User: My target is an RNA polymerase sigma factor 70 region 4 type 2 domain-containing protein from Tsukamurella, possibly just one domain of it.

Target sequence: MIDSDAGPRRGRGSAVDRLPDELRIVLVLRILQGRSVADCAEVLLMTEDQVRLVQHRALSVLRAHLATP

Starting 81-residue minibinder: EEEEEEDEEEIFFLATVLGIEDGDYPPEQIPSFLSPDLIRRFPKNLKSLLSFLERRRRRASSSRQRIIDVLIKYLSEFRSE

A model of the two together, with the target as the first chain:
């Protein structure tokens, strides 16, 4: 049963919707699931350096969102 | 307290400190990612982040503890003026 009435969830209309799926999935694995860089690399079929680069890019996008009042 | 999902700022802060802890960024770059203005805009995230880091420090290797201590020292300067 889903009681999802936290208000409209359609995109906040800007940069959050611009995250490519590959950027979002790295944040999900690392932050929400607590996986290591090595685990993420194995799951995503990437090198550990690529995972770090993707994470860095995702952080840059999020920082820009937060810097825009 | 159960709103663990979509806090963009929480995800940003956690991902940033984990990236620094993993050695992806040198500690000199901490102010570039965690600027004072940004930290001061989200004071509840600051408290949560410090608690998270203290818990991680307990289980961390010695090398990770050194990085975590740098993060704690930097963030603690904003906890109370």
């Amino acid at each position: 049963m889903i009681d999802s009435d936290a208000g409209p969830r359609r995109g906040r209309g800007s940069a959050v919707d611009r995250l490519p799926d590959e950027l979002r999935i790295v944040l999900v694995l690392r932050i929400l699931q607590g996986r290591s860089v090595a685990d993420c690399a194995e799951v995503l079929l990437m090198t550990e350096d690529q995972v770090r680069l993707v994470q860095h890019r995702a952080l840059s996008v999020l920082r820009a969102h937060l810097a825009t009042p | 307290e159960e709103e663990e999902e979509e806090d963009e700022e929480e995800i940003f802060f956690l991902a940033t400190v984990l990236g620094i802890e993993d050695g992806d960024y040198p500690p000199e770059q901490i102010p570039s990612f965690l600027s004072p203005d940004l930290i001061r805009r989200f004071p509840k995230n600051l408290k949560s982040l410090l608690s998270f880091l203290e818990r991680r420090r307990r289980r961390a290797s010695s090398s990770r503890q050194r990085i975590i201590d740098v993060l704690i020292k930097y963030l603690s300067e904003f906890r109370s003026e």

How does the binder sit?

Expert: Its first helix lays Ile11, Phe12, Leu14 and Ala15 across a hydrophobic target surface that includes Leu27, Ile31, Leu59, Leu62 and Leu66. Binder Asp22 and Asp24 form salt bridges with target Arg30 and Arg52, while the second and third helices reach target Arg63 and Leu66. However plausible, all structures and binding effects here are computed, not measured.

User: Binder Glu9, in the first helix, rests against target Leu66. What is your best estimate: does E9K strengthen, weaken or preserve binding?

Expert: It weakens it, by this estimate, so the starting design remains the reference, meaning the best so far. The variant has no reliable placement. A positive charge may be unwelcome near this arginine-rich target.

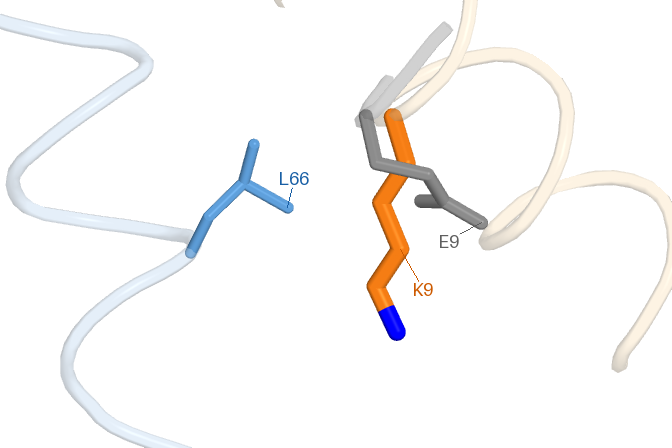
E9K beside target Leu66, with the old side chain gray, the new one orange and target residues blue. Dashes in these pictures mark polar contacts in a single prediction; a bond that most other predictions lack is treated as absent in the text.

User: Binder Asp22 pairs with target Arg30. Should I prioritize D22R when choosing what to make?

Expert: No, deprioritize it; predicted binding falls. No clear binding arrangement emerges, probably because a salt bridge gives way to repulsion between arginines.

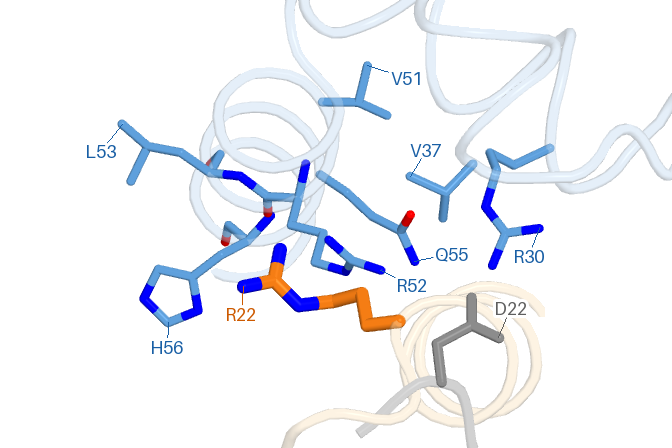
D22R overlaid on the reference pose, near target Arg30, Val37 and Arg52.

User: Binder Ala15 nestles against target Ile31 and Leu59, and its backbone hydrogen-bonds to target Gln55. Is A15G likely to strengthen binding?

Expert: Yes, the prediction favors it, and A15G enters the reference. Glycine only grazes those residues, so the contacts don't explain the gain. Losing the methyl group may let the helix settle differently.

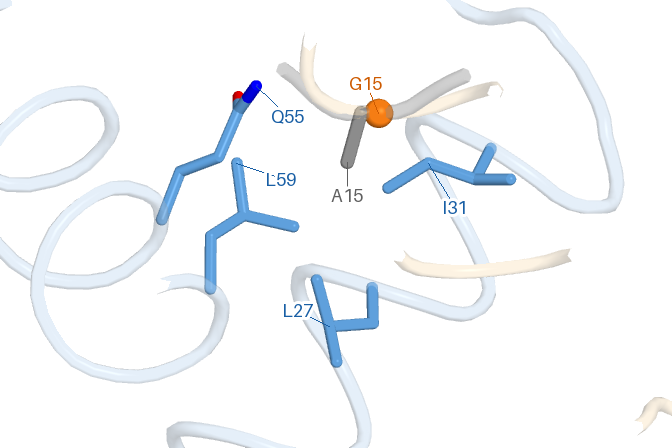
A15G among target Leu27, Ile31, Gln55 and Leu59.

User: Binder Glu8 now touches target Ser14 and hydrogen-bonds to target His65 and the target's Ala15 backbone. Binder Tyr25 leans on target His56, and binder Arg41 hydrogen-bonds to the target's Leu66 backbone. With E8L, Y25D and R41V, does the binder become less sticky?

Expert: Yes, far less sticky in the prediction, with no dependable pose. The edits remove hydrogen-bonding groups and an aromatic ring together, so this variant alone cannot assign blame.

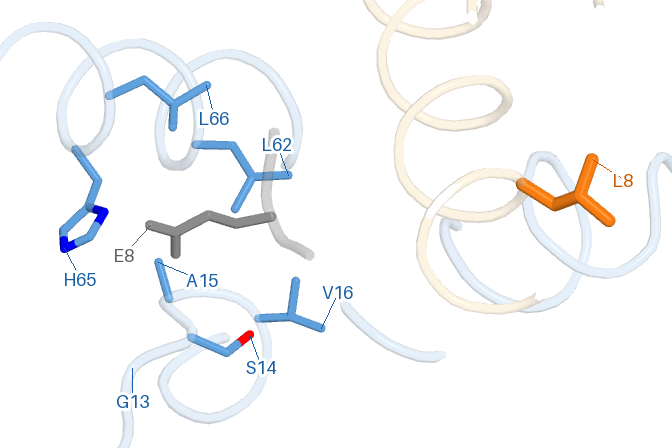
E8L overlaid on the reference pose, near target Ser14, Ala15 and His65.

User: Is Y25D alone, replacing the loop tyrosine against target His56, neutral for binding?

Expert: No, it's predicted to be very detrimental, and the binder's position becomes uncertain. This edit could account for the previous loss, though that doesn't clear the other two. The ring's contact with the histidine probably matters.

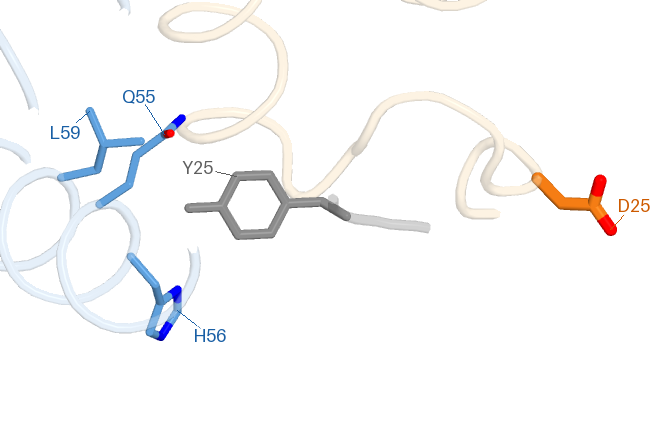
Y25D overlaid on the reference pose, beside target Gln55, His56 and Leu59.

User: Binder Leu14, in the first helix, touches target Ile31. Would you estimate that L14F strengthens, weakens or preserves binding?

Expert: It roughly preserves it, by this estimate, and the reference keeps leucine. Phenylalanine only brushes target Ile31, while binder Glu8 gains contact with target Ala15 and loses its hydrogen bond to target His65. The extra bulk seems to add little.

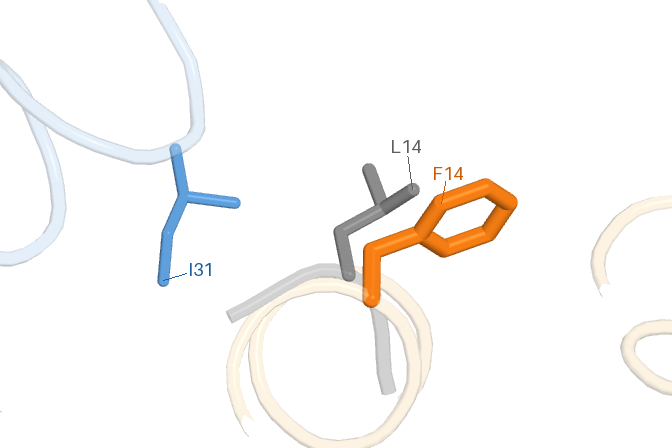
L14F next to target Ile31.

User: Binder Glu8 reaches target Ser14, Ala15 and His65, binder Asp22 pairs with target Arg30, and binder Ser32 skims target Arg63. Should I prioritize E8D, D22V and S32L together?

Expert: No, deprioritize that variant; predicted binding falls sharply, and no convincing complex forms. Losing the salt bridge is a plausible cause, but the edits aren't separated here.

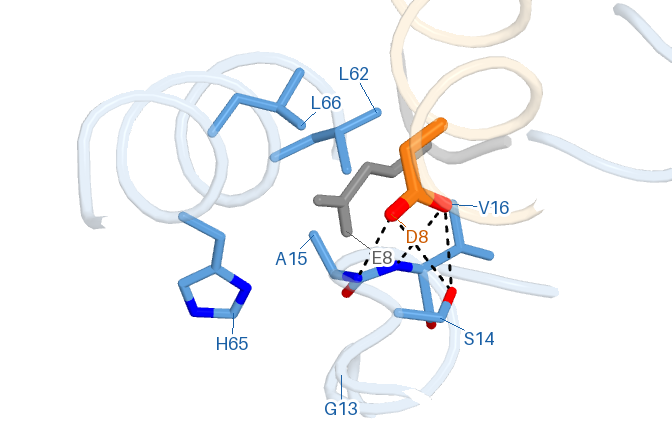
E8D with target Ser14, Ala15, Val16 and His65.

User: Back at binder Tyr25, against target His56, is Y25N likely to strengthen binding?

Expert: No, it's expected to weaken it greatly, leaving no trustworthy pose. Neutral asparagine fails as aspartate does, which suggests that the missing ring and its reach matter more than added charge.

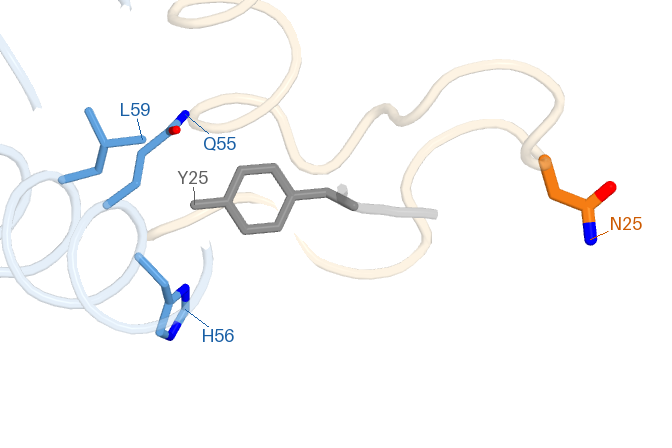
Y25N overlaid on the reference pose, beside target Gln55, His56 and Leu59.

User: Binder Glu9 still lies against target Leu66. With E9V, does the binder become less sticky?

Expert: No, it's predicted to be about equally sticky, so the reference stands. Valine keeps that contact, binder Glu8 gains one with target Ala15, and binder Ile11 loses target Leu62. The position apparently needs no negative charge, although lysine is disfavored.

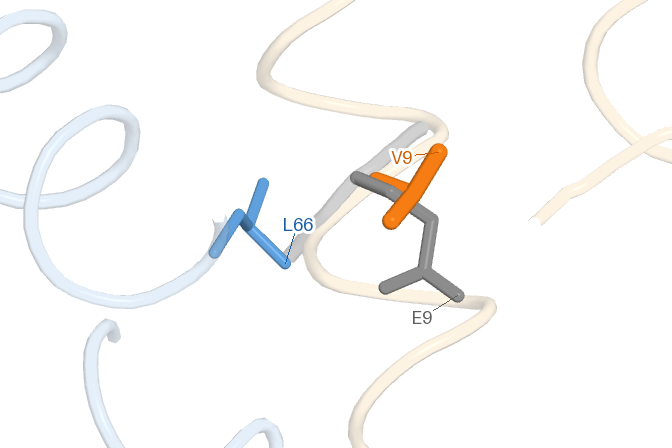
E9V beside target Leu66.

User: Binder Leu38, in the third helix, also meets target Leu66. Is L38R a neutral change?

Expert: No, it's computed to be highly detrimental, and the binder cannot be placed reliably. Arginine probably spoils a nonpolar contact while bringing positive charge near target Arg63.

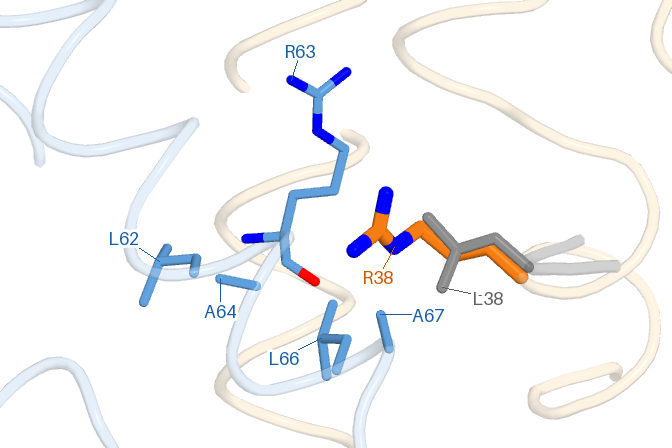
L38R overlaid on the reference pose, near target Arg63, Leu66 and Ala67.

User: For that same leucine on target Leu66, what is your estimate for L38I: stronger, weaker or preserved binding?

Expert: About preserved, by this estimate, so leucine stays. Isoleucine shifts its contact to target Ala67, and binder Glu8 picks up target Ala15. A similarly sized hydrophobic side chain seems an adequate substitute.

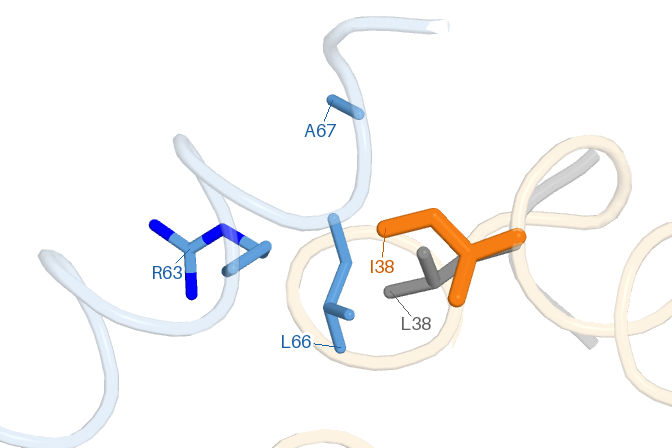
L38I with target Arg63, Leu66 and Ala67.

User: Should I prioritize L38A, which shortens that side chain facing target Leu66?

Expert: No, deprioritize it; predicted binding drops steeply, with no well-defined pose. Taken together, the substitutions suggest that this position needs both nonpolar character and bulk.

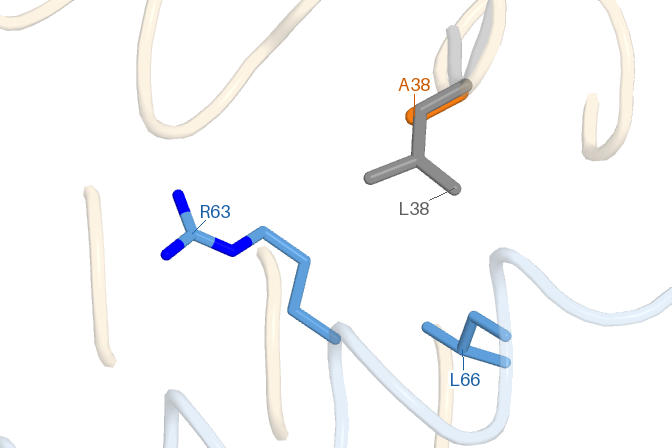
L38A overlaid on the reference pose, near target Arg63 and Leu66.

User: Binder Asp7, in the first helix, and Ser35, in a loop, have no lasting target contacts, while Glu9 touches target Leu66. Are D7F, E9V and S35D together likely to strengthen binding?

Expert: Yes, likely, according to the prediction, and all three join the reference. Binder Phe7 and Ile11 now meet target Val16, Val9 holds target Leu66, and Asp35 lightly touches target Arg63. Binder Glu4 and Glu8 gain contact with target Gly13 and Ala15 respectively, while binder Phe42 loses target Leu66.

Since E9V alone is about neutral, the phenylalanine's added hydrophobic contact is an appealing explanation, but no variant isolates it.

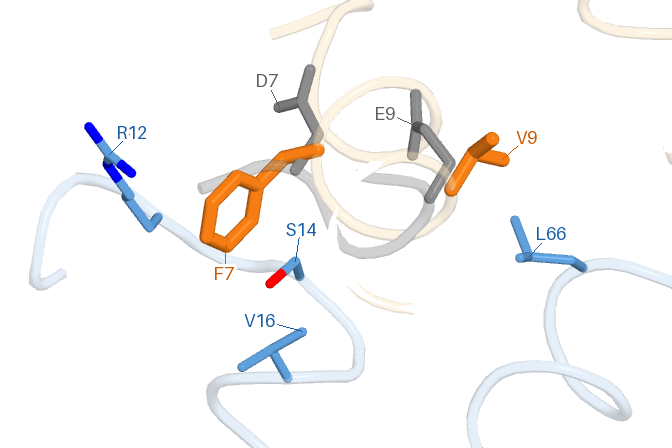
D7F and E9V with target Arg12, Ser14, Val16 and Leu66.

User: Binder Glu8 lies against target Ser14 and Ala15, hydrogen-bonding to the latter's backbone and to target His65. With E8D alone, does the binder become less sticky?

Expert: No, it's predicted to become stickier, and this is the new reference. Aspartate gives up target His65 but hydrogen-bonds to target Ser14 and the backbone of target Ala15 and Val16. Binder Glu4 also reaches target Ser14.

The shorter side chain may be well placed to cap the start of that target helix, where backbone amides lack partners. The earlier loss with E8D therefore probably reflects D22V or S32L, although the surrounding sequence differs too.

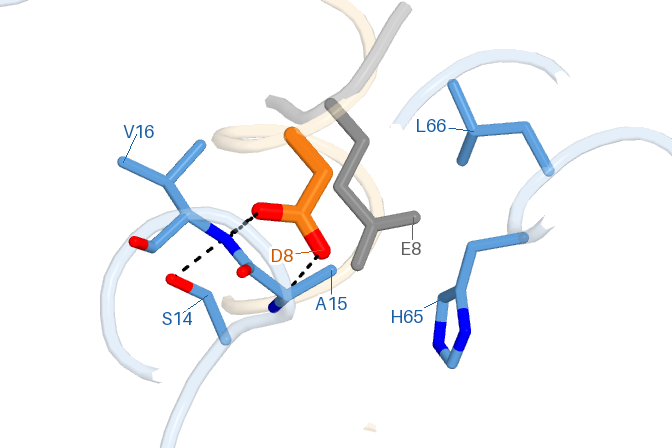
E8D among target Ser14, Ala15, Val16 and His65.

User: Binder Asp22 still forms its salt bridge with target Arg30. Is D22E neutral for binding?

Expert: Yes, about neutral as modelled, so aspartate stays. Glutamate keeps the bridge, suggesting that charge matters more than length here.

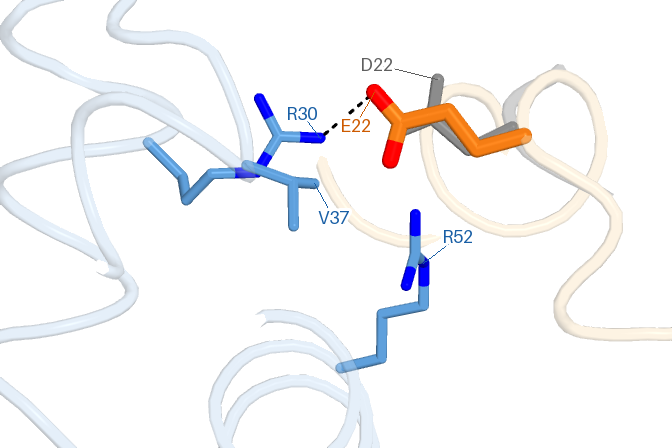
D22E with target Arg30, Val37 and Arg52.

User: Binder Phe33, in the second helix, now rests on target His56. By your best estimate, does F33L strengthen, weaken or preserve binding?

Expert: It strengthens it, by this estimate, and the edit is kept. Leucine makes only glancing contact with target Arg63, so the contacts leave this gain unexplained.

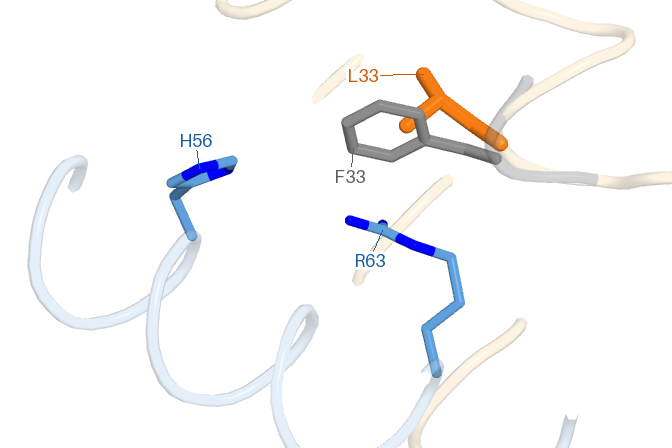
F33L with target His56 and Arg63.

User: Which design is best overall?

Expert: The current reference, carrying D7F, E8D, E9V, A15G, F33L and S35D. It is predicted to bind far better than the start, with a confidently modelled interface.

Final sequence: EEEEEEFDVEIFFLGTVLGIEDGDYPPEQIPSLLDPDLIRRFPKNLKSLLSFLERRRRRASSSRQRIIDVLIKYLSEFRSE

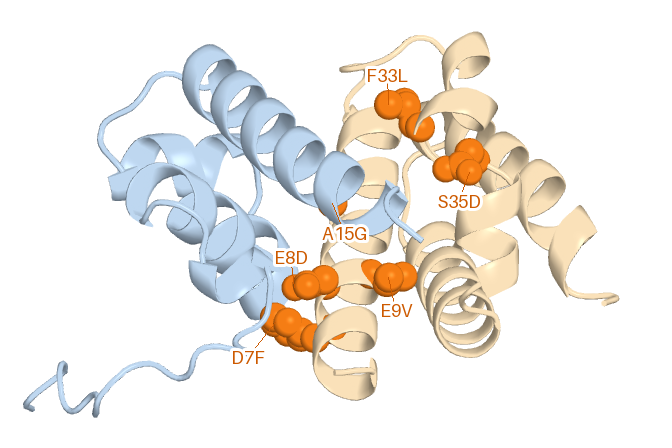
The final complex, with the target pale blue, the binder pale orange and side chains that differ from the start as orange spheres.

User: What does this target want from a binder?

Expert: The predictions favor a hydrophobic face on the first helix, with binder Phe7, Val9, Ile11, Phe12 and Leu14 covering target Val16, Ile31 and the nearby leucines. Around it, they favor a short hydrogen-bond acceptor at binder position 8, either acid at 22 for target Arg30, and tyrosine at 25, which finally hydrogen-bonds to target His56. Binder Asp24 and Arg41 keep their links to target Arg52 and the target's Leu66 backbone, though neither is edited alone.

They also prefer glycine at binder position 15 and leucine at 33, for unclear reasons, and leucine or isoleucine at 38, even though that residue isn't among the final direct contacts. They disfavor positive charge at 9, 22 or 38, small polar replacements at 25, and shrinking 38 to alanine.